Client: The target is a PadR family DNA-binding transcriptional regulator from Streptomyces.

Its sequence: MHLPPPPPPPAPPPPPPPVRPDLRAAVLLLLRERAYSGHQIVQELERRSLGMWRPRPGSVYPVLQQFEEQGLVRATGRQGSRLFHLTEEGVRHCDEGAREWGEPWDAWRETAHEGVPELYRQLTQLTGCVQQVGAVGSGAQVERASRLLARTRRELYLLLAEDDEKGAEGGAEEAQ

The starting minibinder: GTFEASVRIRTKDGREFEVTMTVTIEEDSDLTEEDIKGLAYDNAFEIGWEEYKKYMKENNLPFDSEDFDFDISVRRIQ

Backbone model:
Amino acid sequence: MHLPPPPPPPAPPPPPPPVRPDLRAAVLLLLRERAYSGHQIVQELERRSLGMWRPRPGSVYPVLQQFEEQGLVRATGRQGSRLFHLTEEGVRHCDEGAREWGEPWDAWRETAHEGVPELYRQLTQLTGCVQQVGAVGSGAQVERASRLLARTRRELYLLLAEDDEKGAEGGAEEAQ
Amino acid sequence: GTFEASVRIRTKDGREFEVTMTVTIEEDSDLTEEDIKGLAYDNAFEIGWEEYKKYMKENNLPFDSEDFDFDISVRRIQ
């Protein structure tokens, strides 16, 4: 099969973690740090969970609305661009619960498949390396790092698509 | 840019409410496509939530802020 390489599709959603993350706690903990819009909360939860938790946008907005009606959160910005803040009561509520909640976006680590914790430990270390390249790397080093990452991403997609048959060394693309 | 958006709200007892709309986002040259799409999501939520509250009030239906789920989609059309 000789398909031209299209732009890679968006990454498939990760499987839901076996342990359901506490979305309500997670939203409060994020708002304790700074104001966010609803969409920004969705993006930040995905980022902190390294993609293992991607709450649907429709799950976050009802939580924000409920907190607002309970007086734990308030919004600013009236023209459809609202940022949400903890109220003083919201801060007290969050501080009372924070020790118990921990970091809800990490819940997946406790129940992942046996090899997955090591896989994600490697990703965490890689993230640190990328941050260093971004902070102190030359433009050439940044560009080379970007290409390396893009190549790695493609290879991981191919790994997932790989046939179980070892005789197909080229996988699906080679077996033609 | 202009986006077509839909907001669907489902209550725990299975009732559904849906509204579709267009949202227009002013695109500053320093905004990413992700930022612009995020603003479209936020705008769609605000419109859809206000229309839902109006619908519930006009039909004398019980309003429970804890018993619903949103399904929001946006798609660039311009």

Consultant: All structures and binding effects here are computed predictions, not measurements.

Client: How does the binder with F68→L + F70→H compare with the starting design in affinity?

Consultant: It is predicted to fall short. Loop residue F68 rests on the target's P62, and strand residue F70 covers the target's G58 and P62. The candidate has no reliable pose, but smaller or more polar side chains may cover this patch poorly. The start remains the working design.

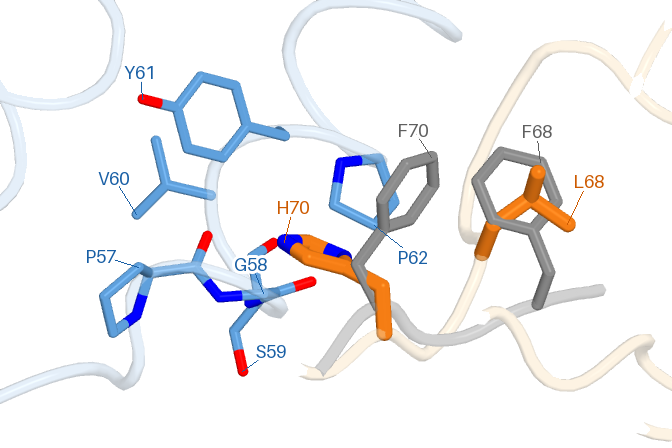
F68→L + F70→H overlaid on the earlier pose, with old side chains gray, new ones orange and target residues, including G58 and P62, blue. The close-ups each come from a single predicted structure, whose polar contacts are dashed; the text follows the consensus of the predictions, so the two can differ.

Client: I need something at least as good as the working design. Does E34→D + D42→E + N43→K clear that bar?

Consultant: No, predicted binding is weaker. Originally, these helix positions meet the target through hydrogen bonds from E34 to Q43 and from D42 to S37, H39 and Y61, while N43 lies against G80. Longer side chains at 42 and 43 may fit badly, though the new pose is uncertain.

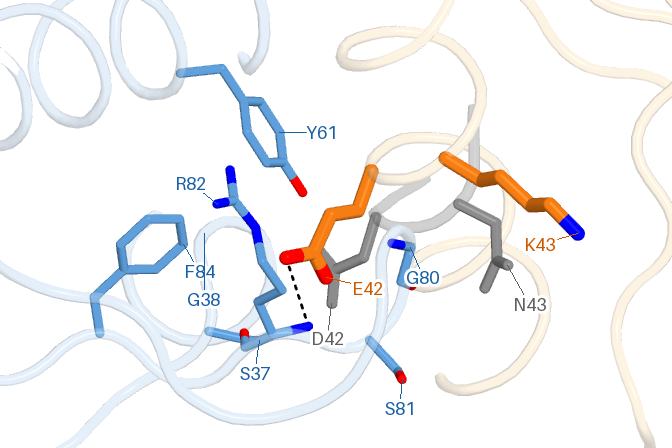
D42→E + N43→K near target S37, Y61 and G80.

Client: Should N43→Y + E46→W + E66→Y bind worse than the working design?

Consultant: Yes, it should. It gives up E46's salt bridge to the target's R82 and puts bulky rings where the binder meets the target's G80 loop. Crowding is plausible, but no dependable pose confirms it.

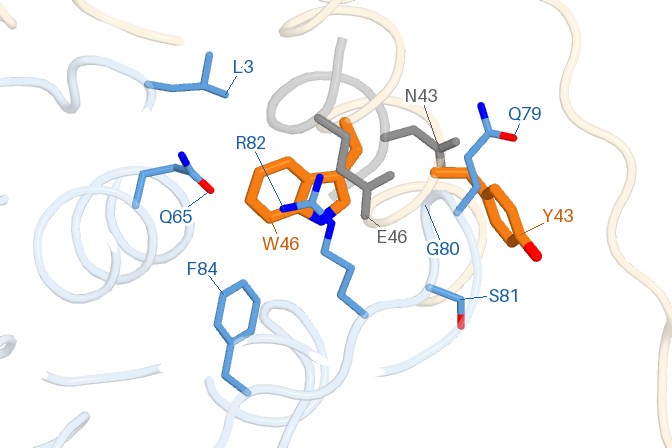
N43→Y + E46→W near target G80 and R82.

Client: How does E34→V + I72→Q compare?

Consultant: Its computed affinity is lower. Valine cannot make E34's hydrogen bond to the target's Q43, and glutamine puts a polar group where strand residue I72 meets the target's Y61. With the pose unresolved, either could be responsible.

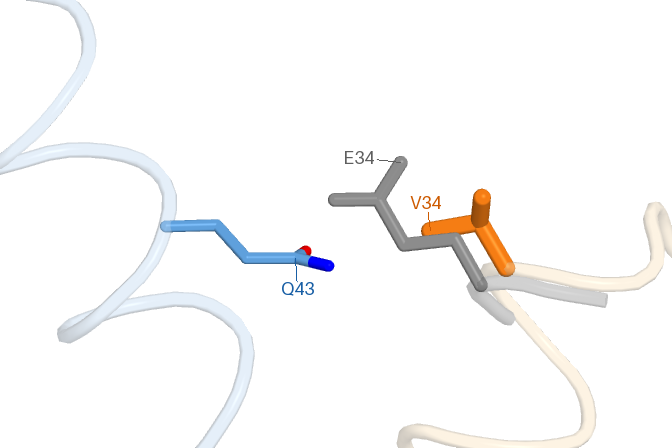
E34→V beside target Q43.

Client: Does E34→F + E66→M at least match the working design?

Consultant: No, it is expected to fall short. Phenylalanine also cannot hydrogen-bond to the target's Q43, and methionine removes a loop charge that only grazes the target's Q66 and Q70. No clear pose emerges to separate their effects.

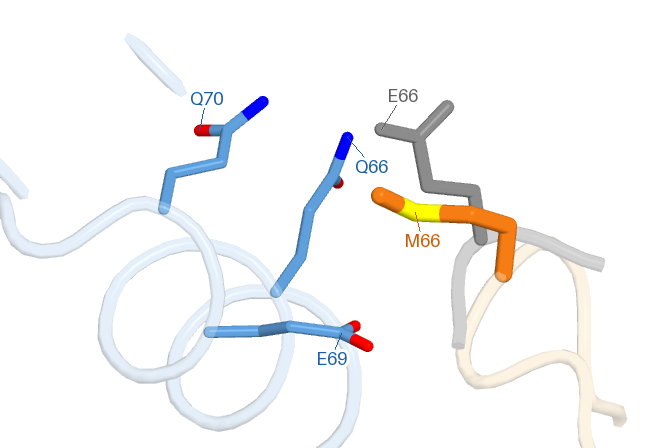
E66→M near target Q66, E69 and Q70.

Client: Should Y41→L + F70→W bind worse?

Consultant: No, it should bind better, and it becomes the working design. W70 still covers the target's G58 and P62, while its backbone hydrogen bond moves from G58 to the target's R56. L41 only brushes the target, and binder F68 leaves P62. The broader ring may suit the surface that glycine leaves open, though neither change is isolated.

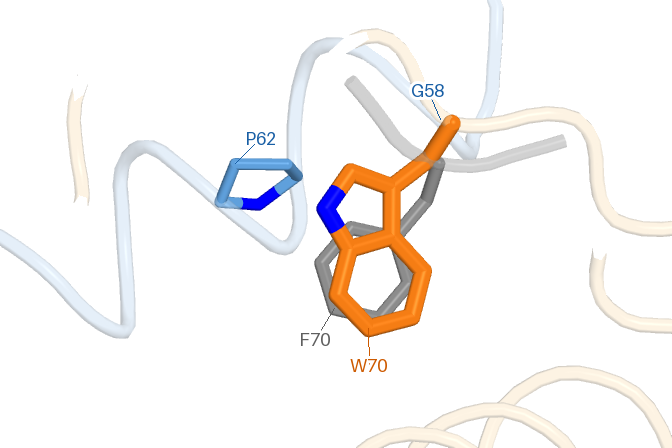
F70→W against target G58 and P62.

Client: Where does D42→T + F63→R + I72→V stand against this new working design?

Consultant: Far below it in predicted affinity, with no trustworthy pose. D42 hydrogen-bonds to the target's S37, H39 and Y61, a network threonine probably cannot sustain. Valine also offers less surface to that tyrosine, while loop residue F63 has little contact to lose.

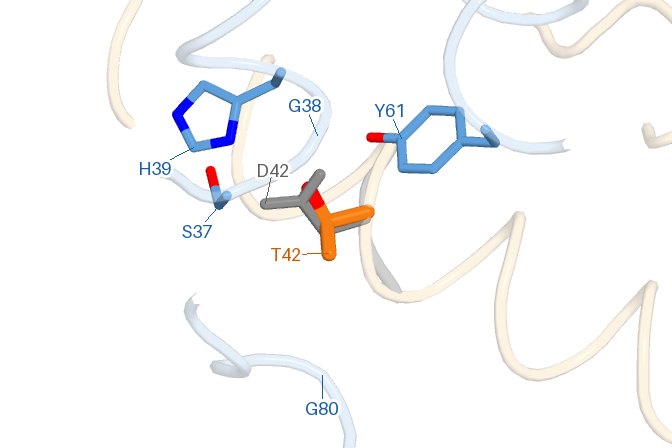
D42→T overlaid on the earlier pose, near target S37, H39 and Y61.

Client: Does F45→L + E46→Y clear the bar?

Consultant: No, it is predicted to miss widely. In the working design, F45 leans on the target's Y61, and E46 meets the target's Q79, G80 and R82. Losing one ring and wedging another against that loop could both hurt, but the candidate cannot be placed reliably.

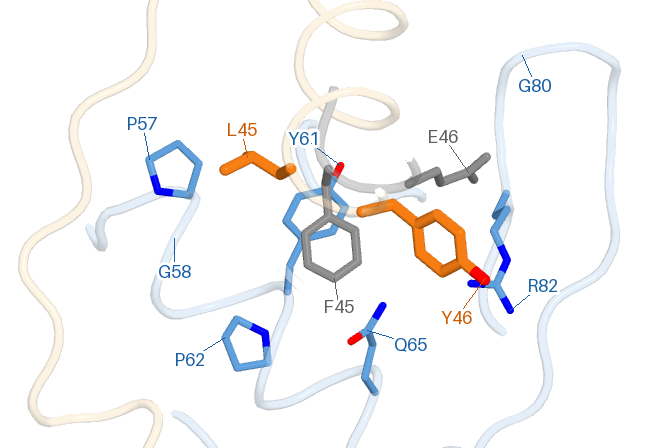
F45→L + E46→Y near target Y61, G80 and R82.

Client: Would L39→I + F45→W weaken binding?

Consultant: No, it should strengthen it, and both changes carry forward. Where F45 touches only the target's Y61, W45 also reaches P62 and Q65 on the same helix. I39 loosens contact with the target's H39, so the larger ring seems the likelier contributor.

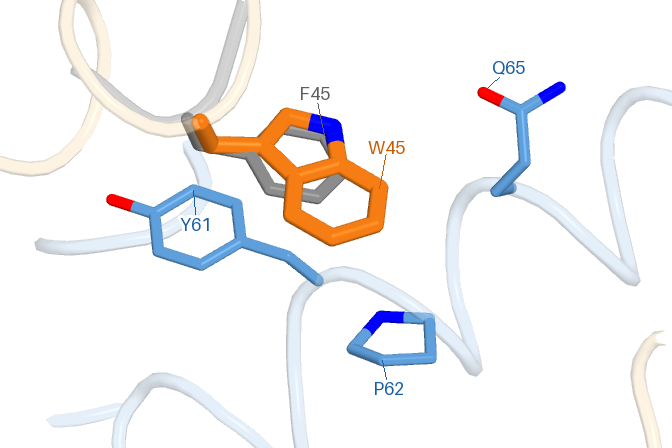
F45→W against target Y61, P62 and Q65.

Client: How does D42→F + N43→S compare?

Consultant: It falls far short in the predictions, without a settled pose. Phenylalanine cannot replace D42's side-chain hydrogen bonds and is probably too large for that polar site. Serine may also weaken N43's hold on the target's G80.

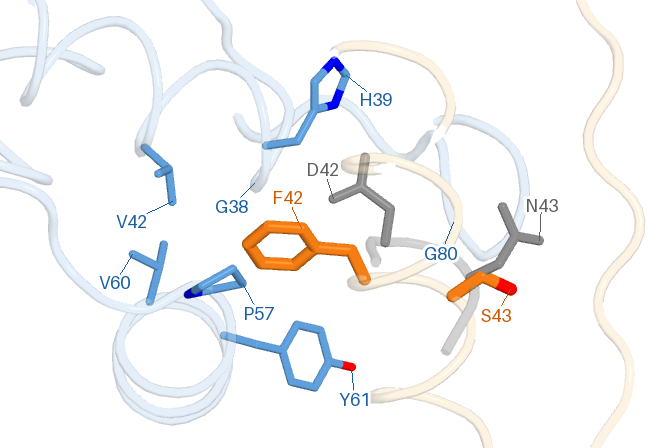
D42→F + N43→S near target H39, Y61 and G80.

Client: Is E33→P + W49→Y + S65→L at least as good as the working design?

Consultant: Yes, it is predicted to surpass it, and takes its place. Loop residue S65 hardly reaches the target, whereas L65 nestles against its P62, Q65 and Q66. Y49 stays against the target's Q65 but moves its hydrogen bond to the target's E69. P33 makes no lasting contact. Binder E46 and E66 also gain salt bridges to target R82 and R24, respectively, so packing and charge pairing may both help.

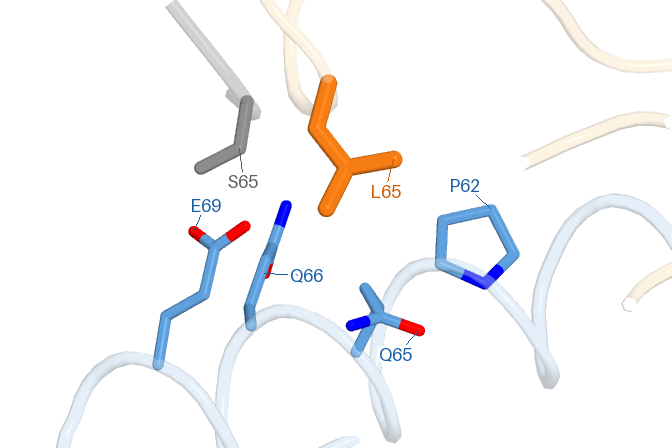
S65→L near target P62, Q65 and Q66.

Client: Should L41→Y + D42→S bind worse?

Consultant: Yes, predicted binding drops. Y41 touches more of the target than leucine does, but S42 loses the aspartate's hydrogen bonds to the target's S37, H39, Y61 and S81. New contacts elsewhere apparently cannot make up for that network.

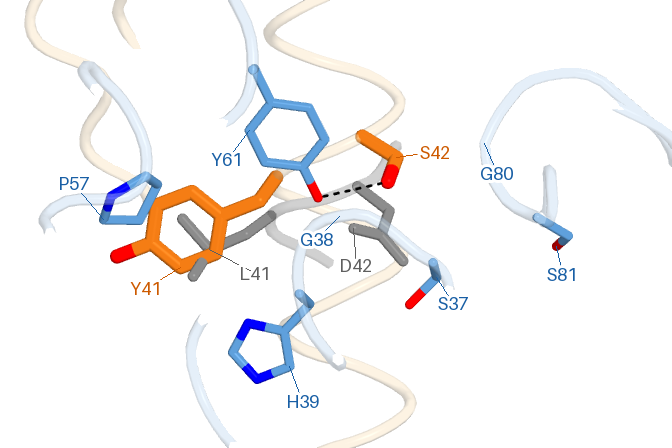
L41→Y + D42→S near target S37, H39, P57 and Y61.

Client: How does E34→D + L61→V measure up?

Consultant: It closely matches the working design in predicted affinity and is not adopted. Either acid at binder position 34 only skims the target's Q43, and binder position 61 has no steady contact. E66's salt bridge to the target's R24 disappears, suggesting it is dispensable.

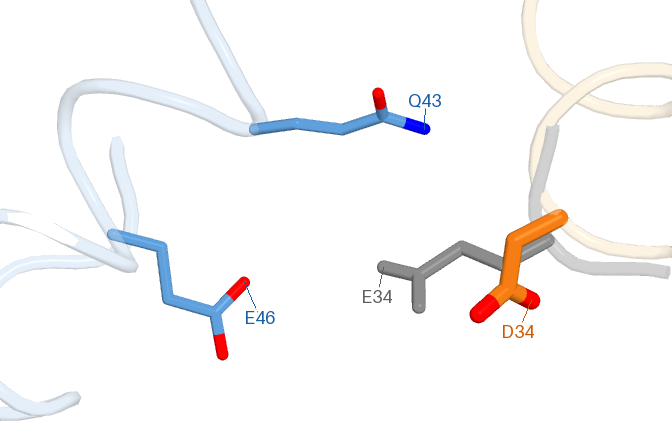
E34→D near target Q43 and E46.

Client: Does E34→D + E46→Q meet the bar?

Consultant: Yes, it should match the working design, which stays unchanged. Q46 touches the target's R82 without the salt bridge, and the bridge to the target's R24 also goes. D34 now hydrogen-bonds to the target's H39 and Q43, possibly compensating.

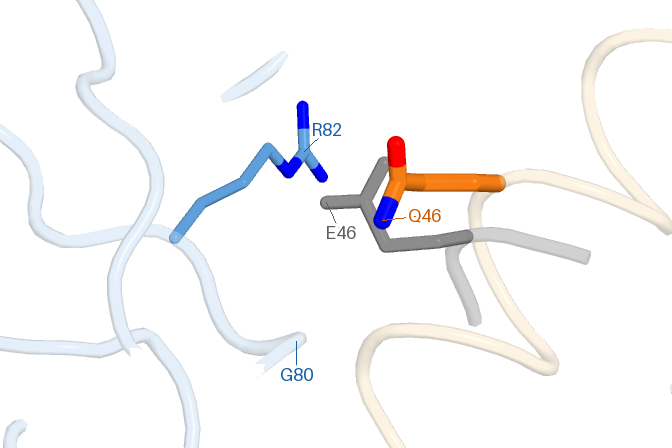
E46→Q near target G80 and R82.

Client: Should N43→Q + Y55→Q lose affinity?

Consultant: No, it should bind about the same, so the working design stands. Glutamine at 43 still lies against the target's G80, though a backbone hydrogen bond is lost, and binder position 55 makes no stable contact. A similar amide seems acceptable beside this loop.

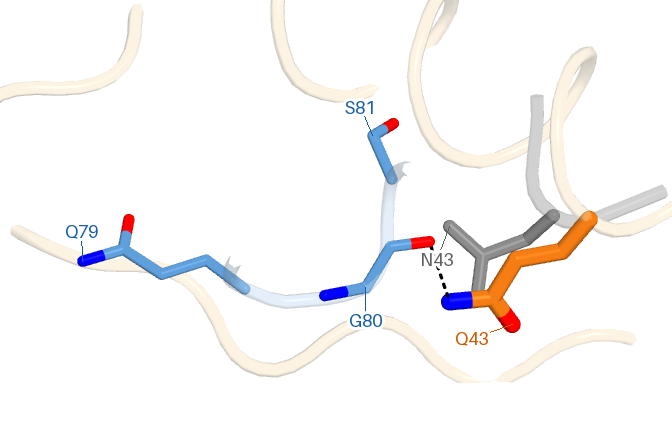
N43→Q beside target Q79, G80 and S81.

Client: How does K37→Y + E46→Q + I72→M compare?

Consultant: It is predicted to bind less well. Q46 trades the salt bridge with the target's R82 for a hydrogen bond, M72 adds the target's P57 to its contacts with G58 and Y61, and binder position 37 stays out of steady contact. These contacts do not clearly explain the decline.

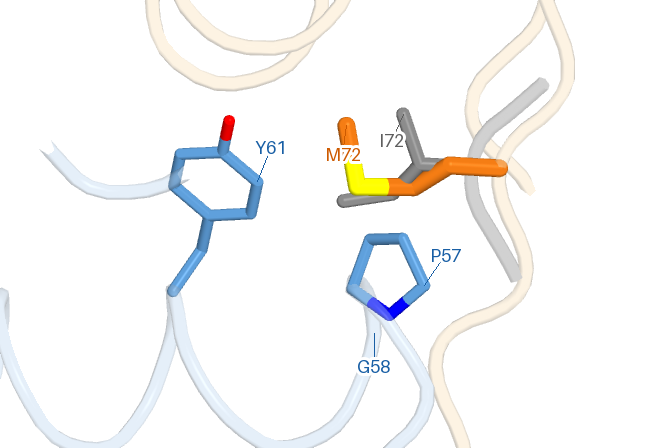
I72→M near target P57, G58 and Y61, with the old binder overlaid on the new pose.

Client: Does T22→E + E46→Q + E66→P clear the bar?

Consultant: No, its modelled binding falls short. Salt bridges to the target's R82 and R24 vanish, as do binder contacts from position 66 to target Q66 and from L41 to target Y61. Strand position 22 has no regular contact. An earlier candidate tolerates losing both bridges, so reduced packing or proline's rigidity in the loop may matter more.

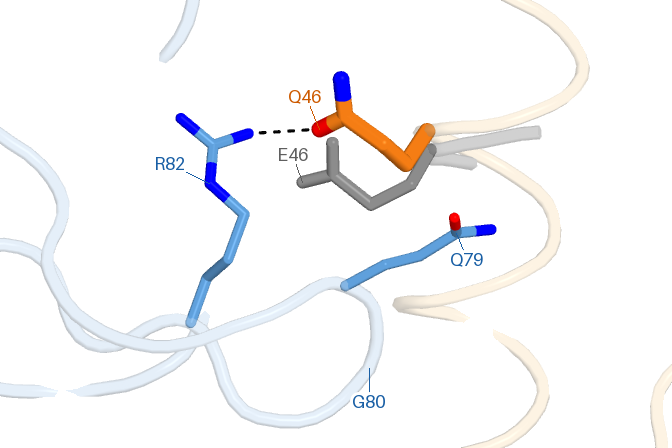
E46→Q near target Q79, G80 and R82.

Client: Which design is best overall?

Consultant: The one carrying E33→P + L39→I + Y41→L + F45→W + W49→Y + S65→L + F70→W. It is predicted to bind far better than the start, with a confidently modelled interface.

Its sequence: GTFEASVRIRTKDGREFEVTMTVTIEEDSDLTPEDIKGIALDNAWEIGYEEYKKYMKENNLPFDLEDFDWDISVRRIQ

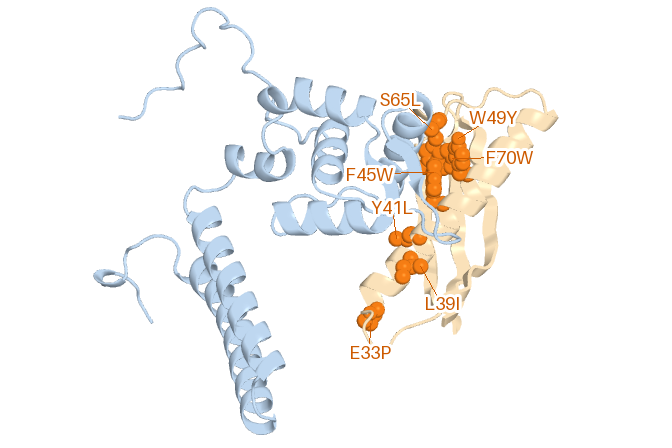
The final complex, with the target pale blue, the binder pale orange and side chains that differ from the start as orange spheres.

Client: What does this target want from a binder?

Consultant: The predictions favor aspartate at binder position 42, hydrogen-bonded to the target's S37, H39, Y61 and S81. Every candidate replacing it fares worse, although each carries other changes too. Beside it, they favor broad aromatic and aliphatic side chains over the target's helix from G58 to Q66: W45, W70 and L65, supported by L41 and I72, with Y49 adding a hydrogen bond to the target's E69.

Against the target's G80 to R82 loop, they favor an amide at binder position 43 and glutamate at 46, where glutamine is tolerated in one combination. The changes to avoid appear to be replacing D42, putting bulky rings against that loop, and making positions 45, 70 or 72 smaller or more polar.